The target is a STAS/SEC14 domain-containing protein from Cytophagales.

Target sequence: MMVSRPTRIYFENLVGSLLEHPDGYAIVQYNAGKRILTDLQAFLTHASQLLRTRSWNKILADQSAMAPFTEEESTWIKQYWLARSEQPIFGAIVLPEDVFARLSVNNLVSEAESAALTYRVFDNTIDAAAWLHTQS

Starting binder sequence: SNMTRQELFDKYYPEIVALAEQTGDPELTQKLADLAEFFYENISDPDKLERRFKKAVEQIRERLQ

Folding the sequences together gives this model.
């Protein structure tokens, strides 16, 4: 008899939900709508903590419903979130449907290249998850 | 709609560029033009492509308000 484990909510706020996937990766799922910067900071700080606590190196960031990152948000993500990784991370990003949100994410990803962070963008969660499964 | 992907591109690409130019930002204009080309190159279903183009036009117009 096979035992399957459900996806569990690790943290959530107005920005979105952080889920633990039974295959050993974090799902970072963004809500639609405007954000408050401190809520985004808390959201991503908890995402970093989840990866550390579980010793995971894979993220599926579902940004399909996400509003554009503001300049202030982008600056913080570059300085603090992307710089905080202590181990190599594979990030599959499901791009926003909003064209300006897509541009903000693409710009952020293009500026964030480092040896410790490998990001790839997708238009759907199925392809994103499949790619993550092929990473070590 | 019964338009082909090429007909959709011929219709919407010039409109997206023209609207993007109204932002007064040449770099943003180029990025939005590149995104429209990306949609055309990567979306094989004409109905999905049409929805993407229409949504892009709507979103650029909303930004201009």

All structures and binding outcomes here are computed predictions, and none has been measured.

## Round 1

Are the binder swaps K31Q and K55Y likely to hurt the interaction with the target?

Result: Yes, predicted binding is far weaker. In the starting binder, K31 rests against target L103 and K55 forms a salt bridge with target E97, which neutral tyrosine cannot make. The variant has no reliable bound structure, and neither swap can be blamed alone. The start remains the parent sequence, on which the next swaps are made.

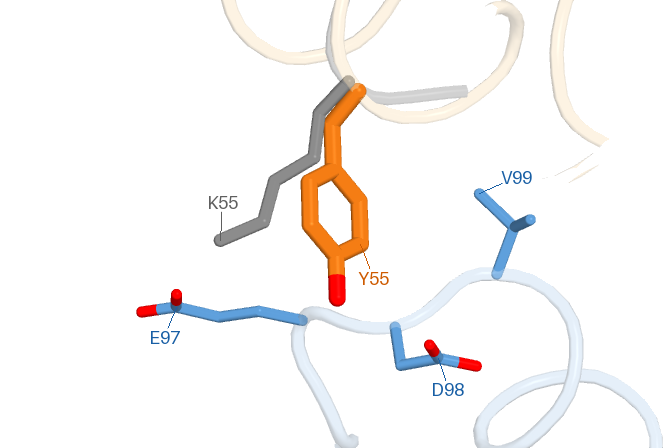
K55Y overlaid on the parent's pose near target E97, D98 and V99, with the old side chain gray, the new one orange and target residues blue. Here and below, any dashes link polar atoms that lie close in one sampled model; some don't hold up in repeat predictions, and the text doesn't count them.

## Round 2

Would you expect L32I with R63I to destabilise the complex?

Result: Yes, it is likely much less stable. Binder L32 sits against the target's hydrophobic patch of V99, F100 and L103, and binder R63 also touches F100. Isoleucine branches near the backbone and may fit poorly here, but the variant's placement is too uncertain to tell.

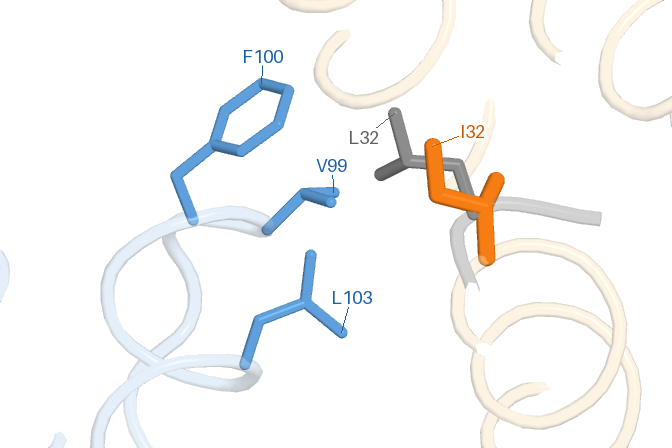
L32I beside target V99, F100 and L103.

## Round 3

Would Q59Y with R63M be a gain or a loss for binding?

Result: A large predicted loss. Binder Q59 lies against target D98, V99 and F100 and hydrogen-bonds to the V99 backbone. No dependable pose emerges for the variant. Tyrosine may be too bulky here, though replacing binder R63 beside F100 could also matter.

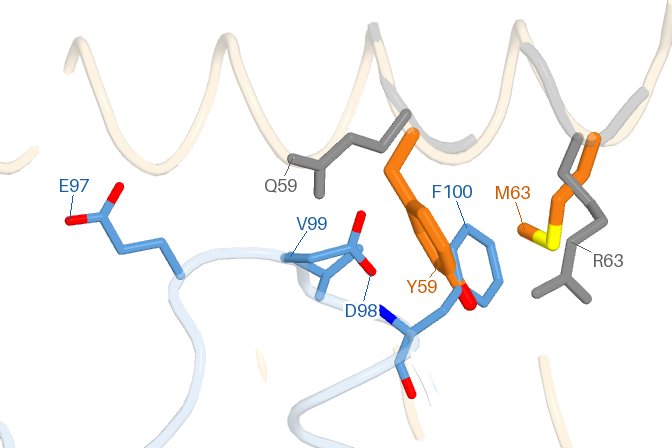
Q59Y and R63M overlaid on the parent's pose near target E97, D98, V99 and F100.

## Round 4

Is L35I likely to hurt the interaction?

Result: No, it should actually help. On the binder's second helix, L35 touches target V99, whereas I35 reaches both V99 and L103, suggesting that its shape suits the patch better. Elsewhere, binder R52 gains contact with target E97, while binder Q59 loses its packing against V99. L35I joins the parent sequence.

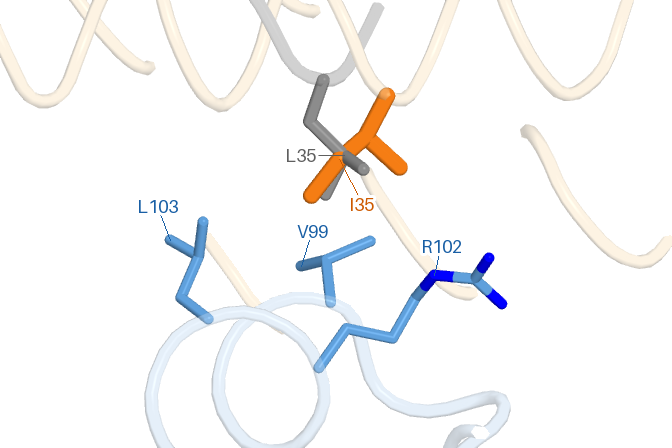
L35I beside target V99, R102 and L103.

## Round 5

Would you expect F39I with R52K to destabilise the complex?

Result: Yes, predicted stability drops sharply. Binder F39 touches target V99, and binder R52 forms a salt bridge with target E97 while lying near the like-charged target R102. Lysine keeps the charge, so side-chain shape at either position may be responsible, but the variant cannot be placed reliably.

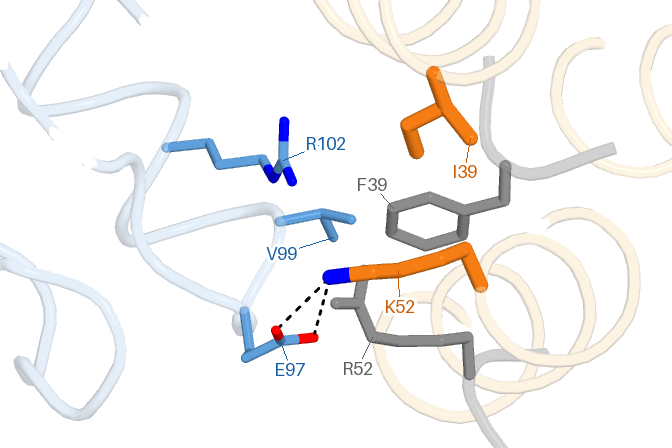
F39I and R52K beside target E97, V99 and R102.

## Round 6

Would R63I alone be a gain or a loss?

Result: A large loss in predicted binding. Like R63, I63 touches target F100, but binder L32 and I60 lose that ring, and L32 also loses target V99. New polar contacts from binder K31, K48 and Q59 to target N107, D123 and D98, respectively, apparently cannot make up for the lost hydrophobic packing.

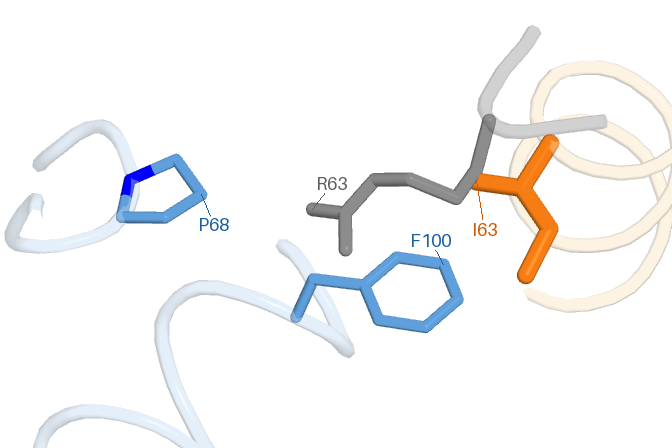
R63I beside target P68 and F100.

## Round 7

Could you say whether R52N is likely to hurt the interaction?

Result: Yes, it likely hurts badly, and no trustworthy pose remains. Short, neutral asparagine cannot keep the salt bridge to target E97 and may not reach that residue at all. Simply removing the positive charge near target R102 appears insufficient.

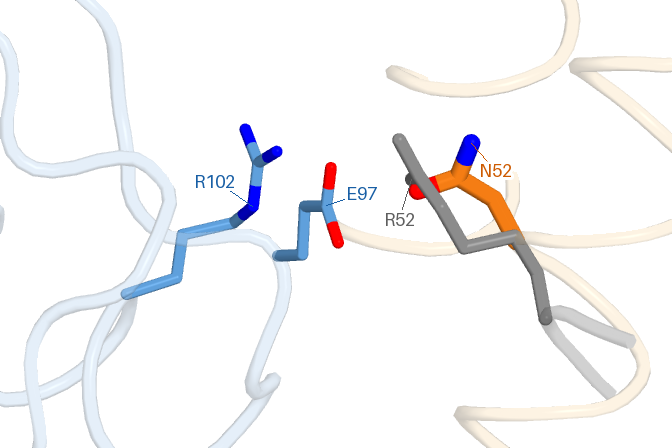
R52N beside target E97 and R102.

## Round 8

Would you expect L32V to destabilise the complex?

Result: Yes, it is likely to be strongly destabilised. Binder L32 spans target V99, F100 and L103. The new contacts are uncertain, but valine is shorter and, like isoleucine, branches early and favors helices less, so it may be a poor substitute despite being hydrophobic.

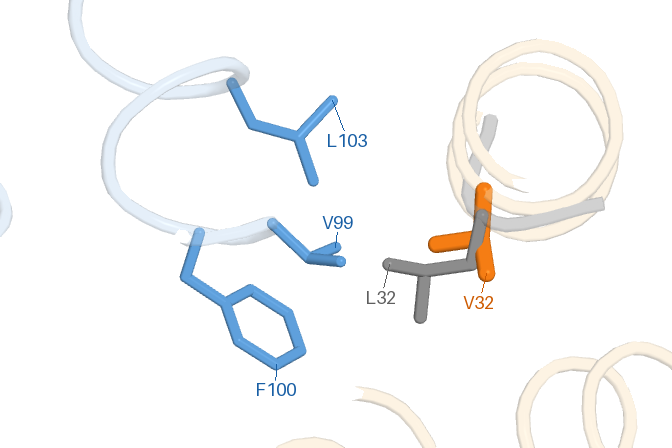
L32V beside target V99, F100 and L103.

## Round 9

Would K31Q with I35Q be a gain or a loss?

Result: Neither, as predicted binding is about the same. Both glutamines keep their predecessors' packing and add hydrogen bonds, Q31 to target N107 and Q35 to target R102. However, binder F39 no longer rests on target V99, nor binder R52 on target E97, so the changes may cancel. The parent sequence is unchanged.

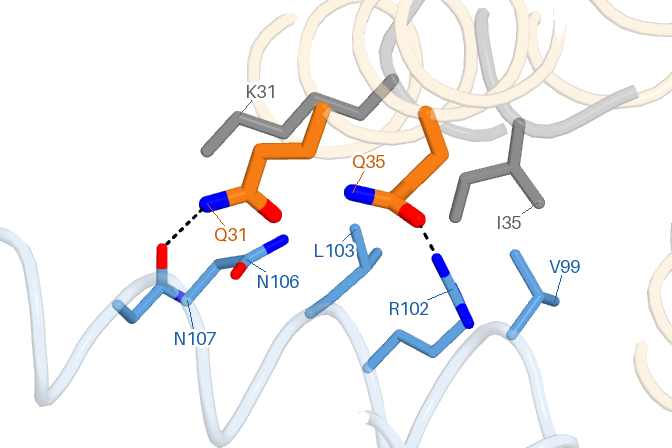
K31Q and I35Q beside target V99, R102, L103, N106 and N107.

## Round 10

Is R52M likely to hurt the interaction?

Result: No, it is predicted to help. Methionine still lies against target E97, and binder K55 takes over the salt bridge. Relief of repulsion from target R102 probably contributes, but asparagine also removes that charge and fares badly, so the longer nonpolar chain seems important too. R52M joins the parent sequence.

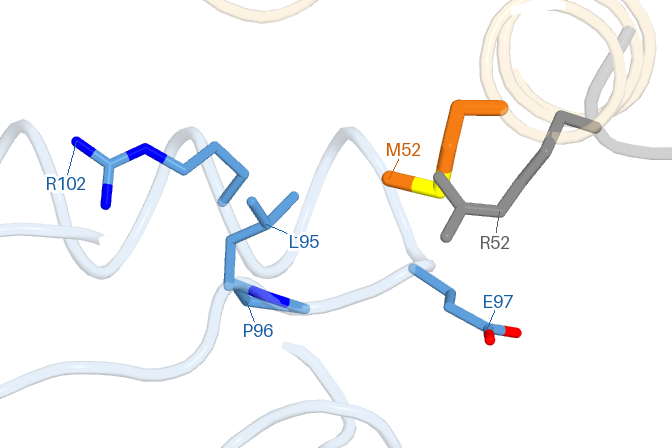
R52M beside target L95, P96, E97 and R102.

## Round 11

Would you expect F38W with Q59N to destabilise the complex?

Result: No, the complex is likely far more stable. Binder F38 touches only target V121, while the larger tryptophan ring covers target L95, R102, V121 and F122. On the binder's third helix, N59 keeps glutamine's contacts and adds a hydrogen bond to target D98. Either swap or both could explain the gain, and both enter the parent sequence.

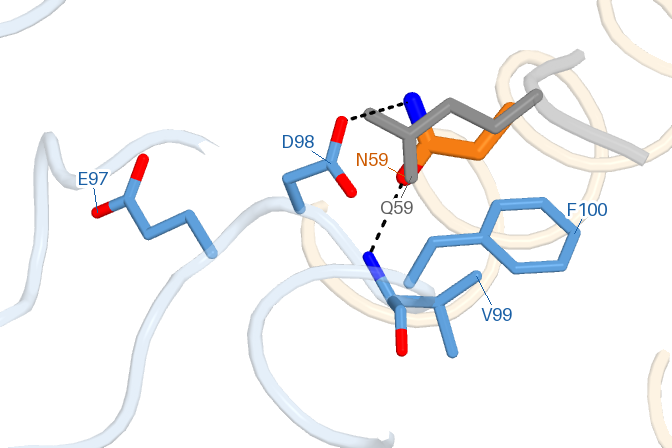
Q59N beside target E97, D98, V99 and F100.

## Round 12

Would K48Y with I60Y be a gain or a loss?

Result: A large predicted loss. Binder K48 holds target D123 through a salt bridge and a hydrogen bond to its backbone, while binder I60 meets target F100. The tyrosines remove a charge and may crowd F100, but the variant has no convincing pose to confirm a cause.

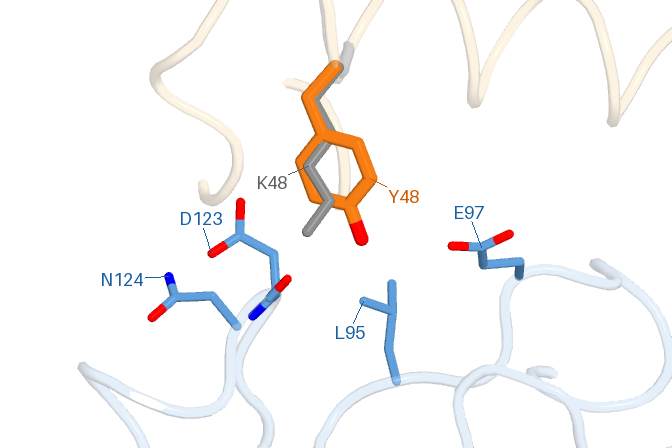
K48Y overlaid on the parent's pose near target L95, E97, D123 and N124.

## Round 13

Could you say whether L28F is likely to hurt the interaction?

Result: Yes, it likely does. Binder L28 only grazes target F100 and L103, and phenylalanine engages both more fully. Yet binder L32 loses target V99 and F100, and binder I35 loses V99. Extra bulk at the edge seems to cost better contacts in the center.

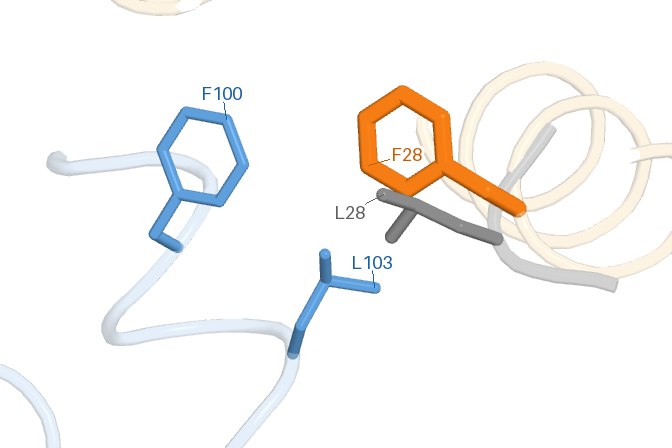
L28F beside target F100 and L103.

## Round 14

Would you expect N59I to destabilise the complex?

Result: Yes, computed stability falls steeply. Isoleucine's side chain cannot hydrogen-bond to target D98 or the V99 backbone, and it settles against target R102 and V105 instead. Binder W38 also loses target L95 and V121, suggesting that N59 helps position the whole binder.

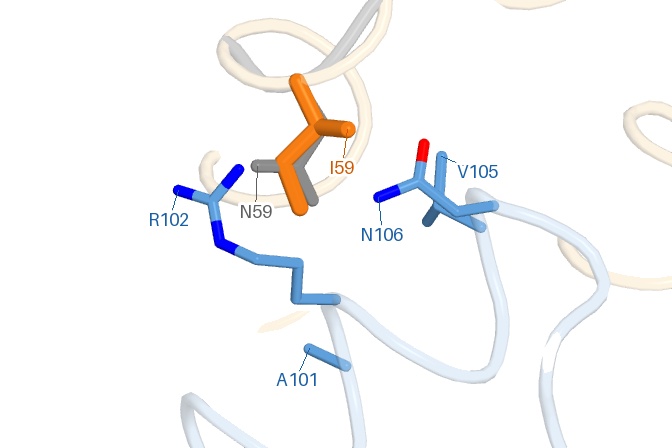
N59I near target A101, R102, V105 and N106, with the parent overlaid on the new pose.

## Round 15

Would N59T with R63E be a gain or a loss?

Result: A large predicted loss. T59 moves to target R102 and V105, as I59 does, and E63 trades target F100 for a hydrogen bond to target N106. Binder I35 loses target V99, and binder W38 loses target F122. Either swap could drive this apparent shift.

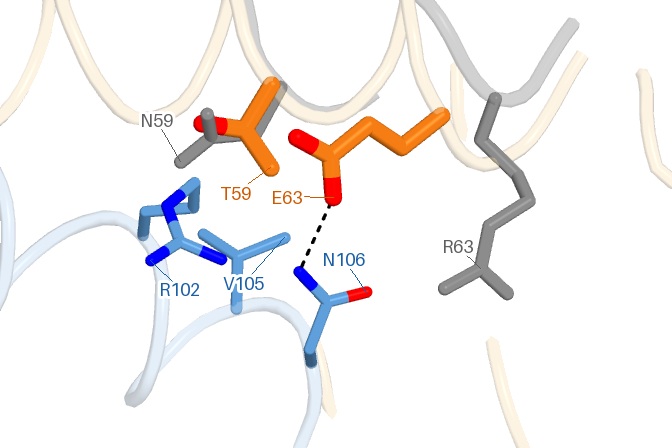
N59T and R63E near target R102, V105 and N106, with the parent overlaid on the new pose.

## Round 16

Is K48Y alone likely to hurt the interaction?

Result: Yes, it likely hurts a great deal. Tyrosine only brushes target D123, giving up lysine's salt bridge and hydrogen bond. Binder I43 also loses D123, and binder W38 loses target R102 and F122. The charge pair probably secures this end of the interface.

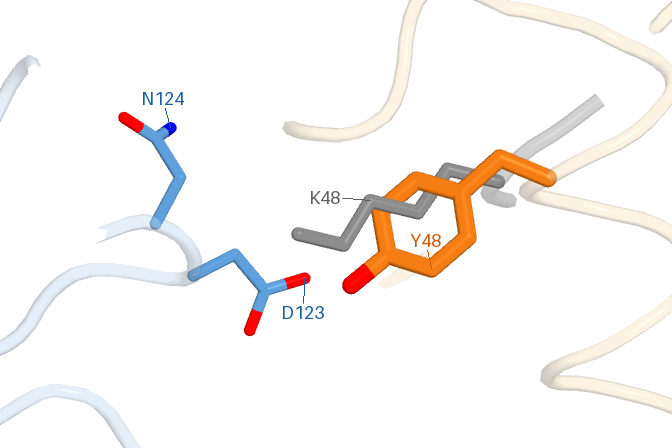
K48Y beside target D123 and N124.

## Round 17

Would you expect K31T to destabilise the complex?

Result: Yes, it is likely much less stable. Threonine still touches target L103 but lacks the hydrogen bond that K31 now makes to target N107. Binder I35 loses L103, and binder W38 loses target V121 and F122. Reach may matter, since the longer glutamine makes that bond in round 9.

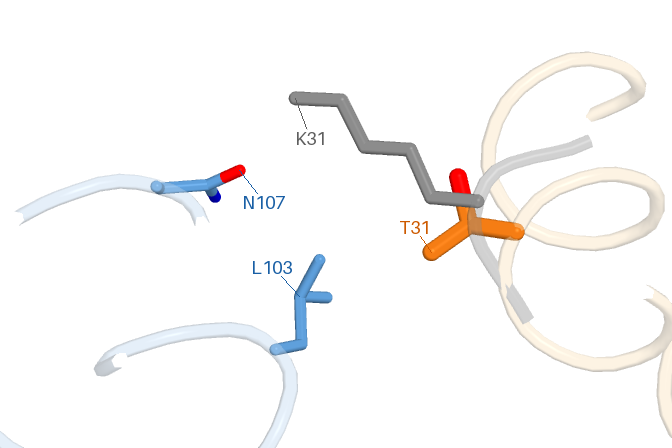
K31T beside target L103 and N107.

## Round 18

Would R51H with K55Y be a gain or a loss?

Result: A large loss in modelled binding. In the parent sequence, R51 has no consistent target contact and K55 only skims target E97. H51 hydrogen-bonds to E97 and Y55 lies against target E97 and D98, but binder W38 loses target V121 and F122. That loss may outweigh the additions, though neither swap is tested alone.

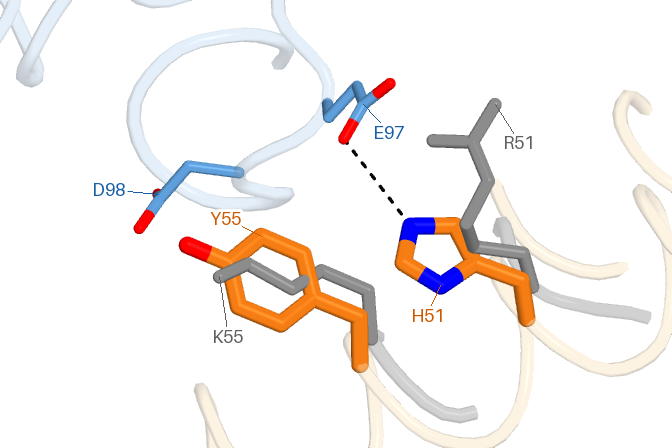
R51H and K55Y beside target E97 and D98.

## Round 19

Are L28Y and R63D together likely to hurt the interaction?

Result: Yes, predicted binding is far weaker, and the variant's position on the target is unclear. Binder L28 and R63 both border target F100. Tyrosine may crowd the patch, as phenylalanine seems to, and short, charged aspartate is probably a poor partner for the ring.

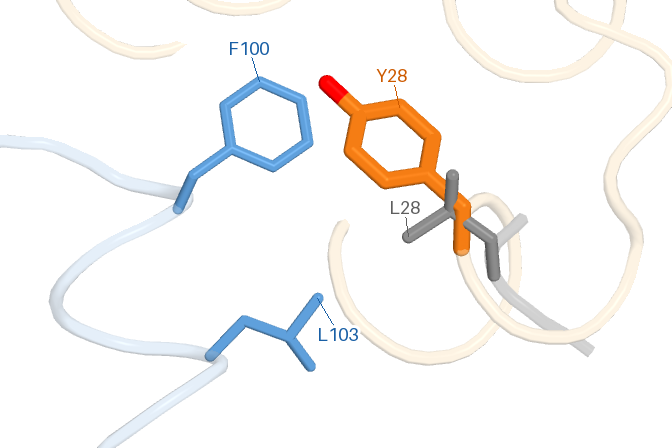
L28Y overlaid on the parent's pose near target F100 and L103.

## The best design

The best design comes from round 11 and carries L35I, F38W, R52M and Q59N. It is predicted to bind far better than the start, with a confidently modelled interface.

Final sequence: SNMTRQELFDKYYPEIVALAEQTGDPELTQKLADIAEWFYENISDPDKLERMFKKAVENIRERLQ

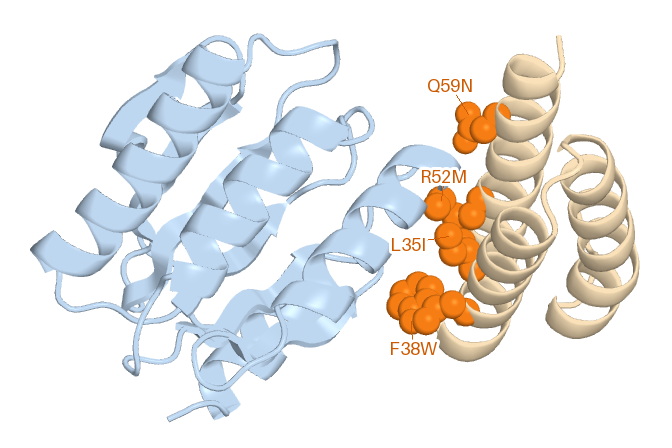
The final complex, with the target pale blue, the binder pale orange and the side chains from L35I, F38W, R52M and Q59N as orange spheres.

## What this target wants

The predictions favor closely fitted hydrophobic side chains over target V99, F100 and L103: leucine at binder position 32 and isoleucine at 35 and 60, with R63 also against F100. Glutamines at 31 and 35 are tolerated as a pair. Nearby, long, neutral M52 suits target L95 and E97, and the broad W38 ring covers target L95, R102, V121 and F122, although its benefit is seen only together with N59.

Around this core, the predictions favor polar side chains with the right reach: binder N59 for target D98 and the V99 backbone, binder K48 for target D123, and binder K31 for target N107.

They disfavor aromatic bulk at binder positions 28 and 48, asparagine at 52, and the early-branching side chains tried at 31, 32, 59 and 63. Above all, they disfavor new contacts that come at the expense of packing by binder L32, I35 or W38.